Student: The target is the flagellar protein FliT from Shewanella: MSESINAHAELQLVNKLVHETLSHLDTVVGNLDESEELASILQELINRRQELLLQWLPDTTQDDVTLLTEQQKLSLTFEQCVANVRQQYANELALRKSNTSKVNLYKTLDANR

The starting minibinder is: MRRRRRRRRIERRLERITRILEITRGMAPLIEEIRARVLSSGAGPREFRKAVRPLARSIRAELRRLRR

Backbone model:
Amino acid sequence: MSESINAHAELQLVNKLVHETLSHLDTVVGNLDESEELASILQELINRRQELLLQWLPDTTQDDVTLLTEQQKLSLTFEQCVANVRQQYANELALRKSNTSKVNLYKTLDANR
Amino acid sequence: MRRRRRRRRIERRLERITRILEITRGMAPLIEEIRARVLSSGAGPREFRKAVRPLARSIRAELRRLRR
């Protein structure tokens, strides 16, 4: 319903913000508050990007092939970056489960000393 | 109890990024399909729009399912 904004210019801005947010997320994985805030921002940006693409794609023509190729490449790049962040979160969760088990084992061994 | 609360926060963060990944994965194949149609078709914008409209609806429905 938002027809007042140039969808192409907004898509370029959103792409830049997605890239910047993903770069920042990669550096703050261990900071739960900051990474939660950035993930929420990323979700809003990705949702907006998808809305803009869905508005634009049906109207594309042969003149848009270069832009389509660029957006496809960006989408694959963003997918890989998001998958990498997800893997870092999964690794953090697994590490916390392992550390809890090790602490209990150490307490038992110390008691037998 | 506080260890359980922090673990649940970490799990929710993982769930959110997983949903973001699902949304992100859908876009590249859609763009490729449209790019392939654009390269192989000579059809004008109206005929192209008719062909893509069911796909666009399907993707918007999927996007609404994933948005919160």

Tutor: Nothing here is measured in an assay; the structures and all effects on binding are a model's predictions.

Student: What does I23T/R35A do to the binder?

Tutor: It is predicted to be harmless, and the start remains the parent sequence. In the binder's first helix, T23 keeps isoleucine's packing on target I46 and Q50 and its backbone hydrogen bond to Q50. A35 gives up arginine's hydrogen bond to target T69, which seems dispensable.

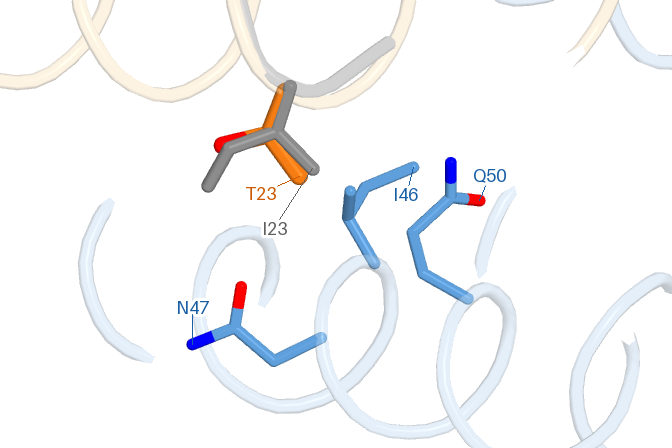
I23T beside target I46, N47 and Q50, with the old side chain gray, the new one orange and target residues blue. Dashes in these pictures mark polar contacts in a single prediction; only those that persist from model to model count as bonds in the text.

Student: How about R13Y/R67T?

Tutor: Predicted binding stays about level, so the parent sequence stands. Y13 rests on target Y89 and A39 but lacks arginine's hydrogen bonds and salt bridge to target E92. In the second helix, T67 loses the salt bridge to target E51. Binder R6 picks up E92, which may compensate.

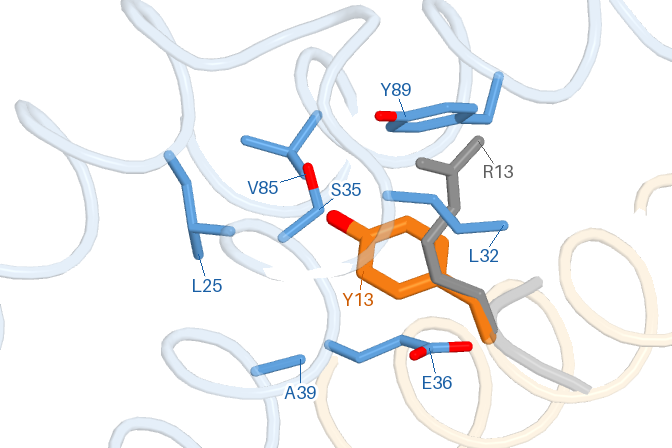
R13Y among target L32, S35, E36, A39 and Y89.

Student: And T24V/R67W?

Tutor: This candidate is expected to leave affinity much the same and is not kept. Valine, similar in shape to threonine but nonpolar, stays on target F78 and E79 and adds I46. W67 trades the salt bridge for packing on target Q43.

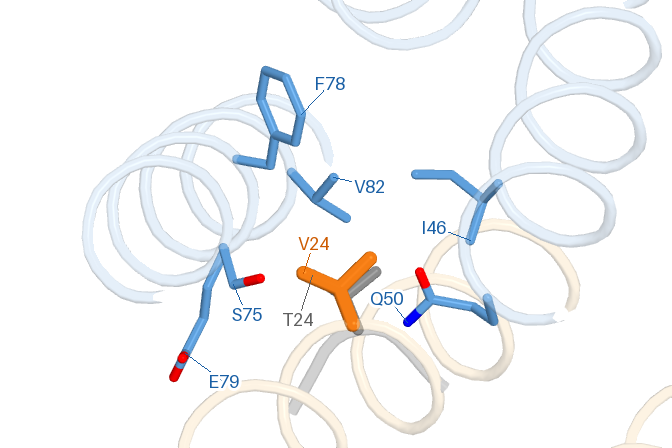
T24V near target I46, F78 and E79.

Student: What happens with I20W/E32D?

Tutor: The pair is predicted to weaken binding and is dropped. W20 retains isoleucine's contacts with target L42, Q43, I46 and V82, even adding a hydrogen bond to N47. The shorter D32 loses its hydrogen bond to target Q72. That loss or tryptophan's bulk could be responsible.

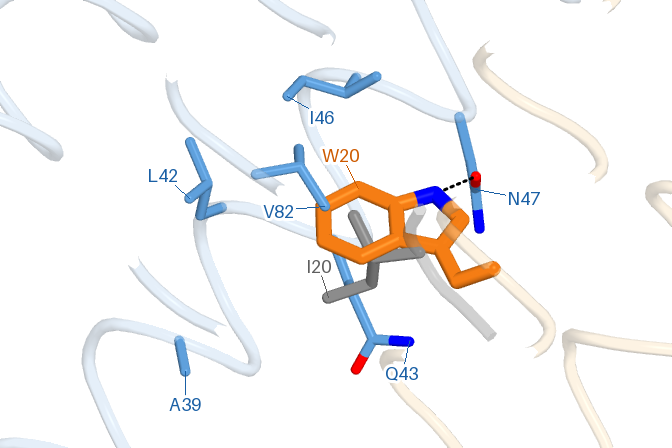
I20W amid target L42, Q43, I46, N47 and V82.

Student: What about R60A/R67P?

Tutor: These mutations are predicted to be harmless, though neither is adopted. A60 loses arginine's hydrogen bond to the backbone of target L54, and P67 swaps the E51 salt bridge for a backbone hydrogen bond to target Q43. Proline may be tolerable because so little helix follows it.

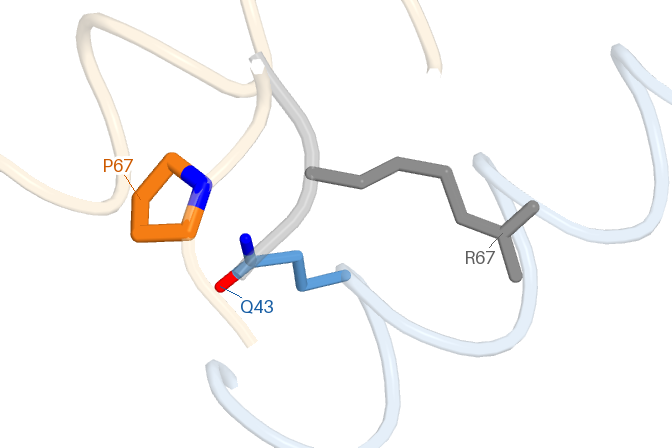
R67P by target Q43, with the old binder overlaid on the new pose.

Student: How does R25Y/I31E fare?

Tutor: It is predicted to destabilize the complex severely and is discarded. No reliable pose emerges, so only the old contacts offer clues. Binder R25 pairs with target E79, which tyrosine cannot do by charge, and binder I31 nestles among target L57, L68, Q71 and Q72. Burying a charge beside those leucines is plausibly costly, but neither mutation appears alone.

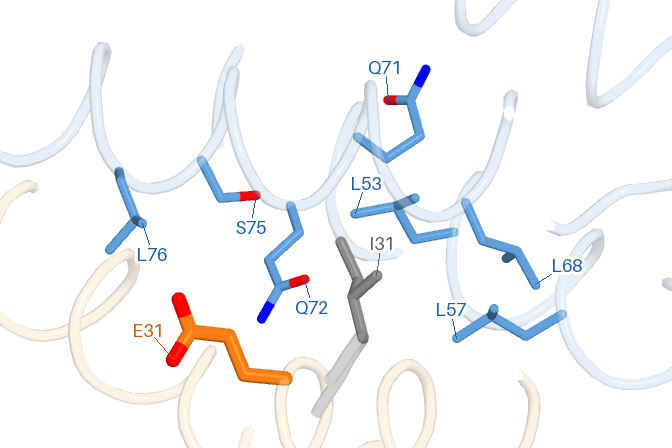
I31E with target L57, L68, Q71 and Q72.

Student: What is the effect of R7Q/V38Q?

Tutor: It is predicted to be neutral, leaving the parent sequence in place. Q7 removes a positive charge near target K97. Q38 keeps valine's contacts with target T61 and Q62 and adds hydrogen bonds to T60 and Q62. These probably compete with water, which would limit their value.

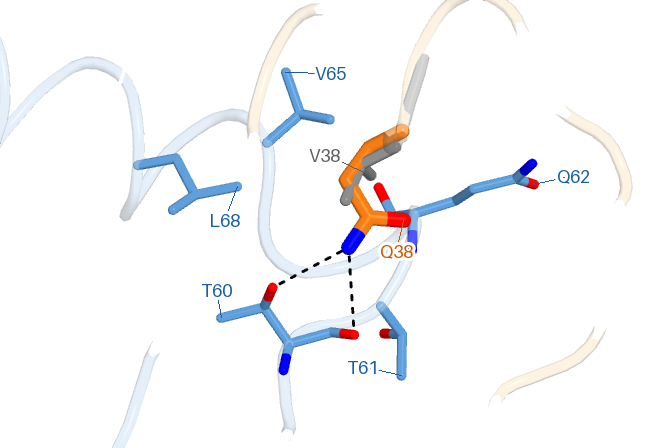
V38Q beside target T60, T61 and Q62.

Student: And I23F/L39P?

Tutor: This candidate is predicted to bind worse and is set aside. F23 stays on target I46 but loses Q50, including the backbone hydrogen bond that threonine preserves, so the ring may be too large. P39 abandons leucine's packing on target V65, gains a backbone hydrogen bond to Q62, and could distort the end of the first helix.

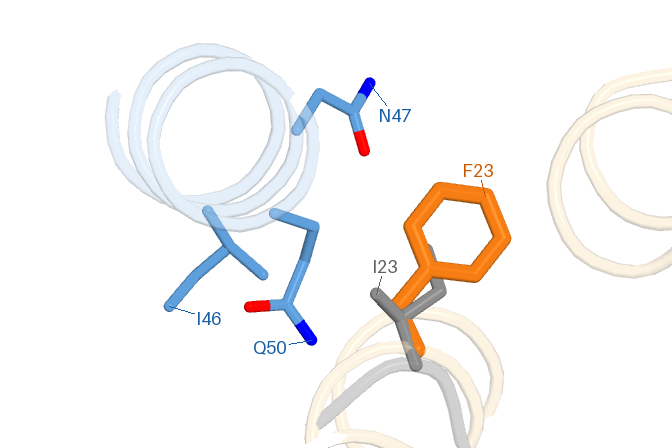
I23F near target I46, N47 and Q50.

Student: What comes of R13I/I31L?

Tutor: Little change in affinity is expected, and the parent sequence stays. I13 lies against target S35, E36 and Y89 without arginine's polar bonds. L31 loses target L68 but holds L57, Q71 and Q72, suggesting that a similar hydrophobic side chain can serve there.

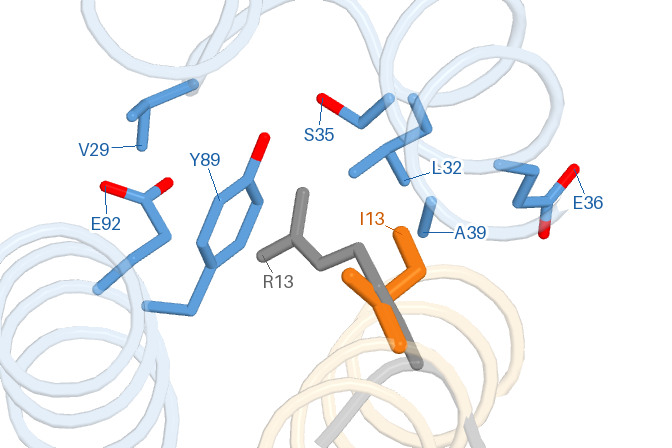
R13I among target S35, E36, Y89 and E92.

Student: How about R7V/R60I?

Tutor: Both together are predicted to be harmless, and they are not carried forward. V7 touches target K97 without arginine's like charge, while I60 still packs on target L54 but loses the hydrogen bond. Neither arginine looks essential in this parent sequence.

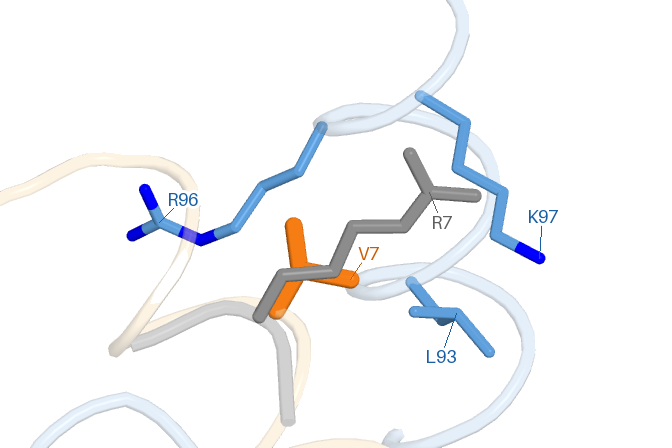
R7V near target L93, R96 and K97.

Student: What does A56V/R68V do?

Tutor: It is predicted to strengthen binding and becomes the parent sequence. In the second helix, A56 only grazes target L54, whereas V56 packs on both L54 and P58, probably filling a nonpolar gap. Binder R60 also gains a salt bridge to target E51 as R67 loses its own. The terminal residue 68 has no stable contact before or after, so V56 is the likelier cause, though it is not isolated.

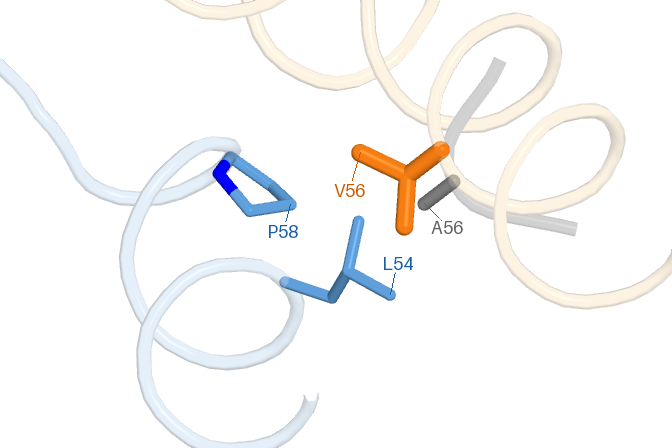
A56V with target L54 and P58.

Student: And I10L/E32R?

Tutor: Affinity is expected to rise, and this becomes the parent sequence, retaining V56 and V68. L10 keeps target L32, E92 and L93 but exchanges R96 for Y89, whose ring may suit leucine better. Binder R9 gains a hydrogen bond to the backbone of target L32. Binder position 32 only brushes target Q72 with either residue, so its contacts don't explain the gain.

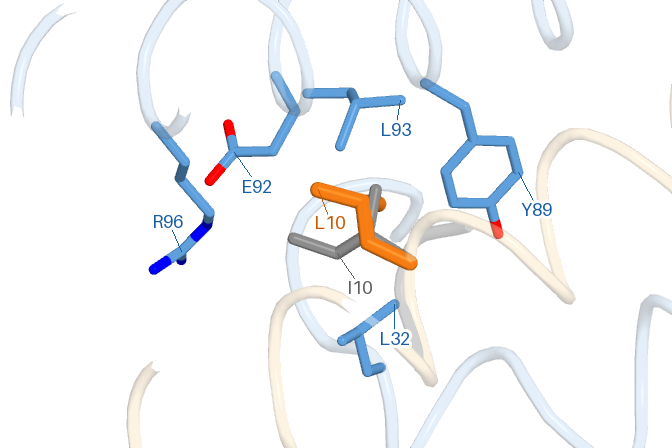
I10L among target L32, Y89, E92, L93 and R96.

Student: What about S41V/F48L?

Tutor: The pair is predicted to be very harmful and is rejected. Binder F48 packs on target P58, a favorable pairing of rings, while L48 hardly reaches it. Position 41, in the loop between the binder's helices, skims target Q62 either way. Valine might strain that loop, but the contacts leave the size of the drop unexplained.

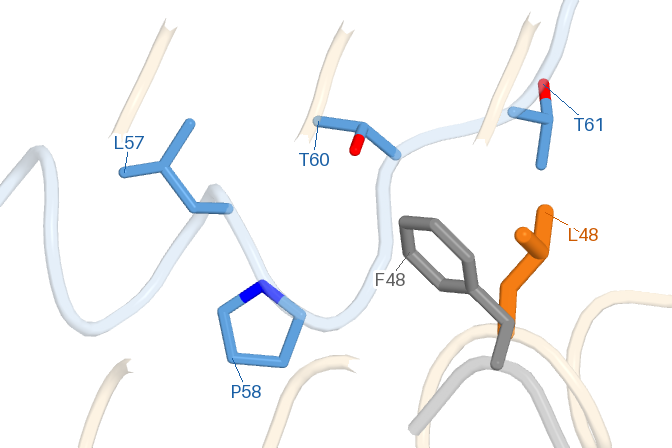
F48L near target P58 and T60.

Student: How does R13I/R60A turn out?

Tutor: It is predicted to weaken binding, so the parent sequence holds. I13 loses hydrogen bonds to target L32, S35 and Y89 and a salt bridge to E36. A60 loses the salt bridge to target E51 and most contact with L54.

Student: Aren't both tolerated in earlier candidates?

Tutor: Yes, but separately, and in the starting sequence. Both arginines now have a different set of partners and may matter more, or the two losses may add up.

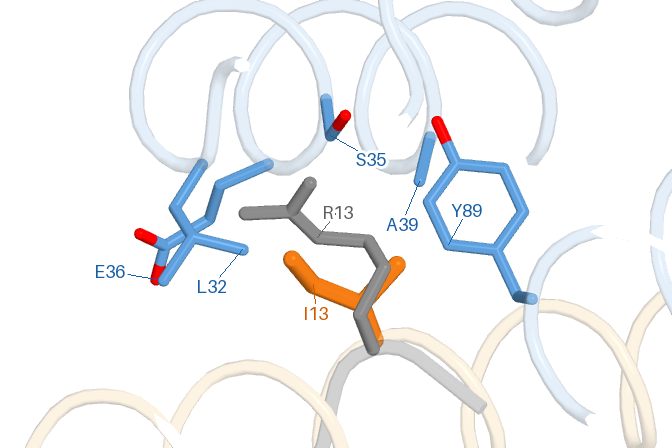
R13I beside target L32, S35, E36 and Y89.

Student: What happens with R16A/R67P?

Tutor: This is expected to reduce affinity and is not kept. Binder R16 lies across target A39 and S40 and hydrogen-bonds to Q43, all beyond alanine's reach. Position 67 has little contact either way and accepts proline earlier, so R16A is the likelier cause.

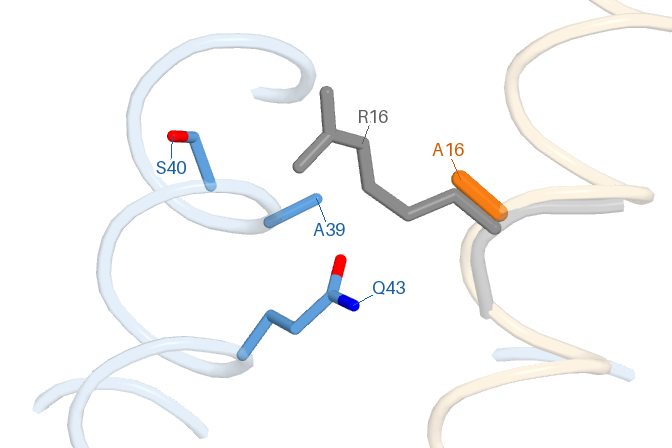
R16A with target A39, S40 and Q43.

Student: And M27P/V52A?

Tutor: The candidate is predicted to bind far worse and is discarded. Binder M27 spans target Q50, L53, L54 and S75, while proline retains only Q50 and probably disrupts the first helix, consistent with binder A28 and I31 losing contacts too. A52 also gives up valine's packing on target P58.

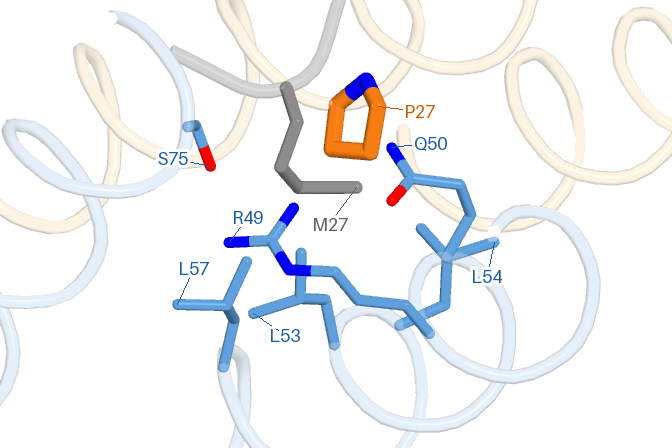
M27P among target Q50, L53, L54 and S75.

Student: What is predicted for I34T/F48L?

Tutor: It is predicted to destabilize the complex, and the parent sequence stays. T34 keeps target L57 and adds L68, but puts a hydroxyl beside those leucines. L48 again loses firm contact with target P58, making it a suspect shared with S41V/F48L.

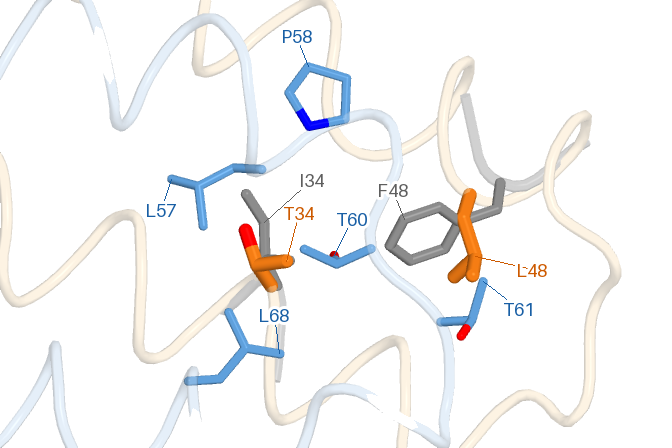
I34T/F48L with target L57, P58, T60, T61 and L68.

Student: How about R13Q/F48I?

Tutor: These mutations are predicted to be harmful and are dropped. Q13 keeps a hydrogen bond to target Y89 but loses those to L32 and S35, along with the E36 salt bridge. I48 makes only glancing contact with target P58. Every candidate lacking F48 fares worse, which suggests the ring matters, although each carries another mutation.

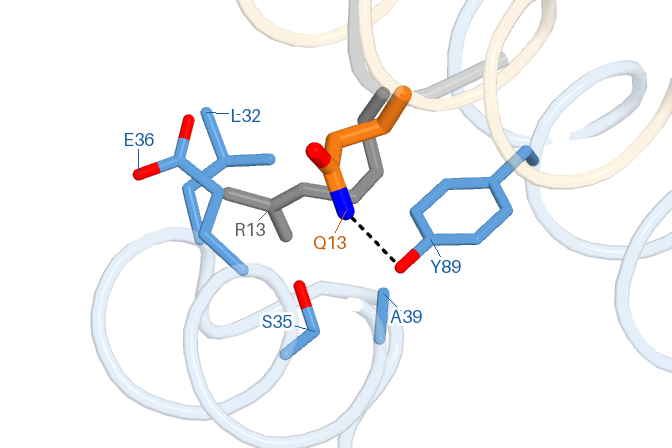
R13Q near target L32, S35, E36 and Y89.

Student: What does I20H/I23F do?

Tutor: It is expected to reduce affinity sharply and is rejected. The binder shifts its pose, and H20 leaves target L42, Q43 and V82 to hydrogen-bond with Q50 and the backbone of I46. F23 loses target I46 and its backbone bond to Q50. As with earlier rings at these positions, the fit seems poorer than isoleucine's.

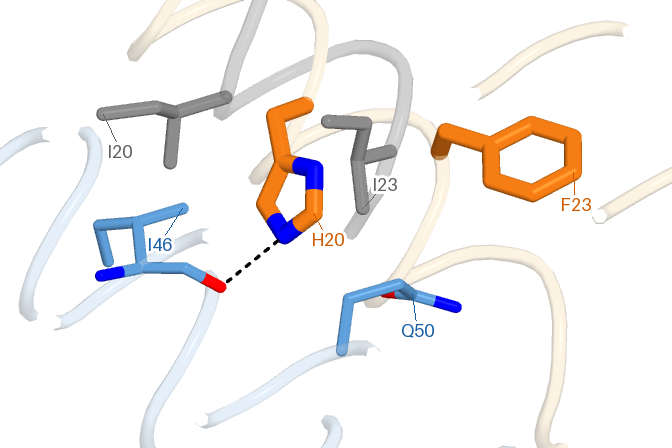
I20H/I23F by target I46 and Q50, with the old binder overlaid on the new pose.

Student: Which design comes out best overall?

Tutor: The one carrying I10L/E32R/A56V/R68V, which is predicted to bind better than the start, with a confidently modelled interface: MRRRRRRRRLERRLERITRILEITRGMAPLIREIRARVLSSGAGPREFRKAVRPLVRSIRAELRRLRV

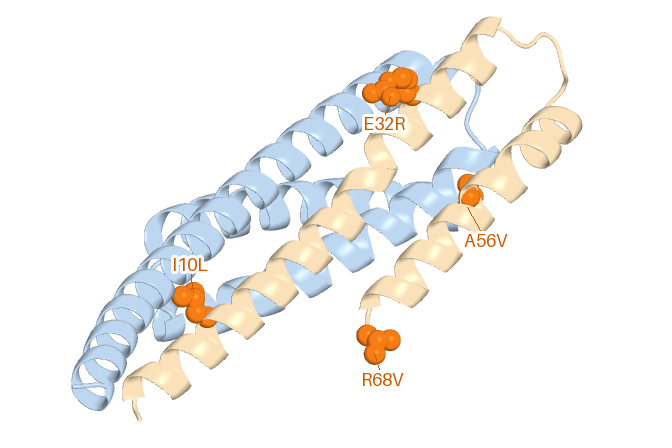
The whole final complex, with the target pale blue, the binder pale orange and side chains that differ from the start as orange spheres.

Student: So what does this target want from a binder?

Tutor: The predictions favor a long helix with a hydrophobic face: binder L10, L14 and I17 around target Y89, I20 against target L42 and V82, and M27, I31 and I34 along target L53, L57 and L68. On the second helix, they favor aromatic F48 and compact V52 and V56 around target P58. Arginines suit the polar edges, with binder R13 at target E36, R16 at Q43, R25 at E79 and R60 at E51, while binder positions 7 and 67 appear permissive.

Because the mutations come in pairs, individual roles remain inferences. Still, the predictions argue against rings at binder positions 20 and 23, a charge at 31, proline within the first helix, smaller side chains at 16 and 48, and removing R13 and R60 together.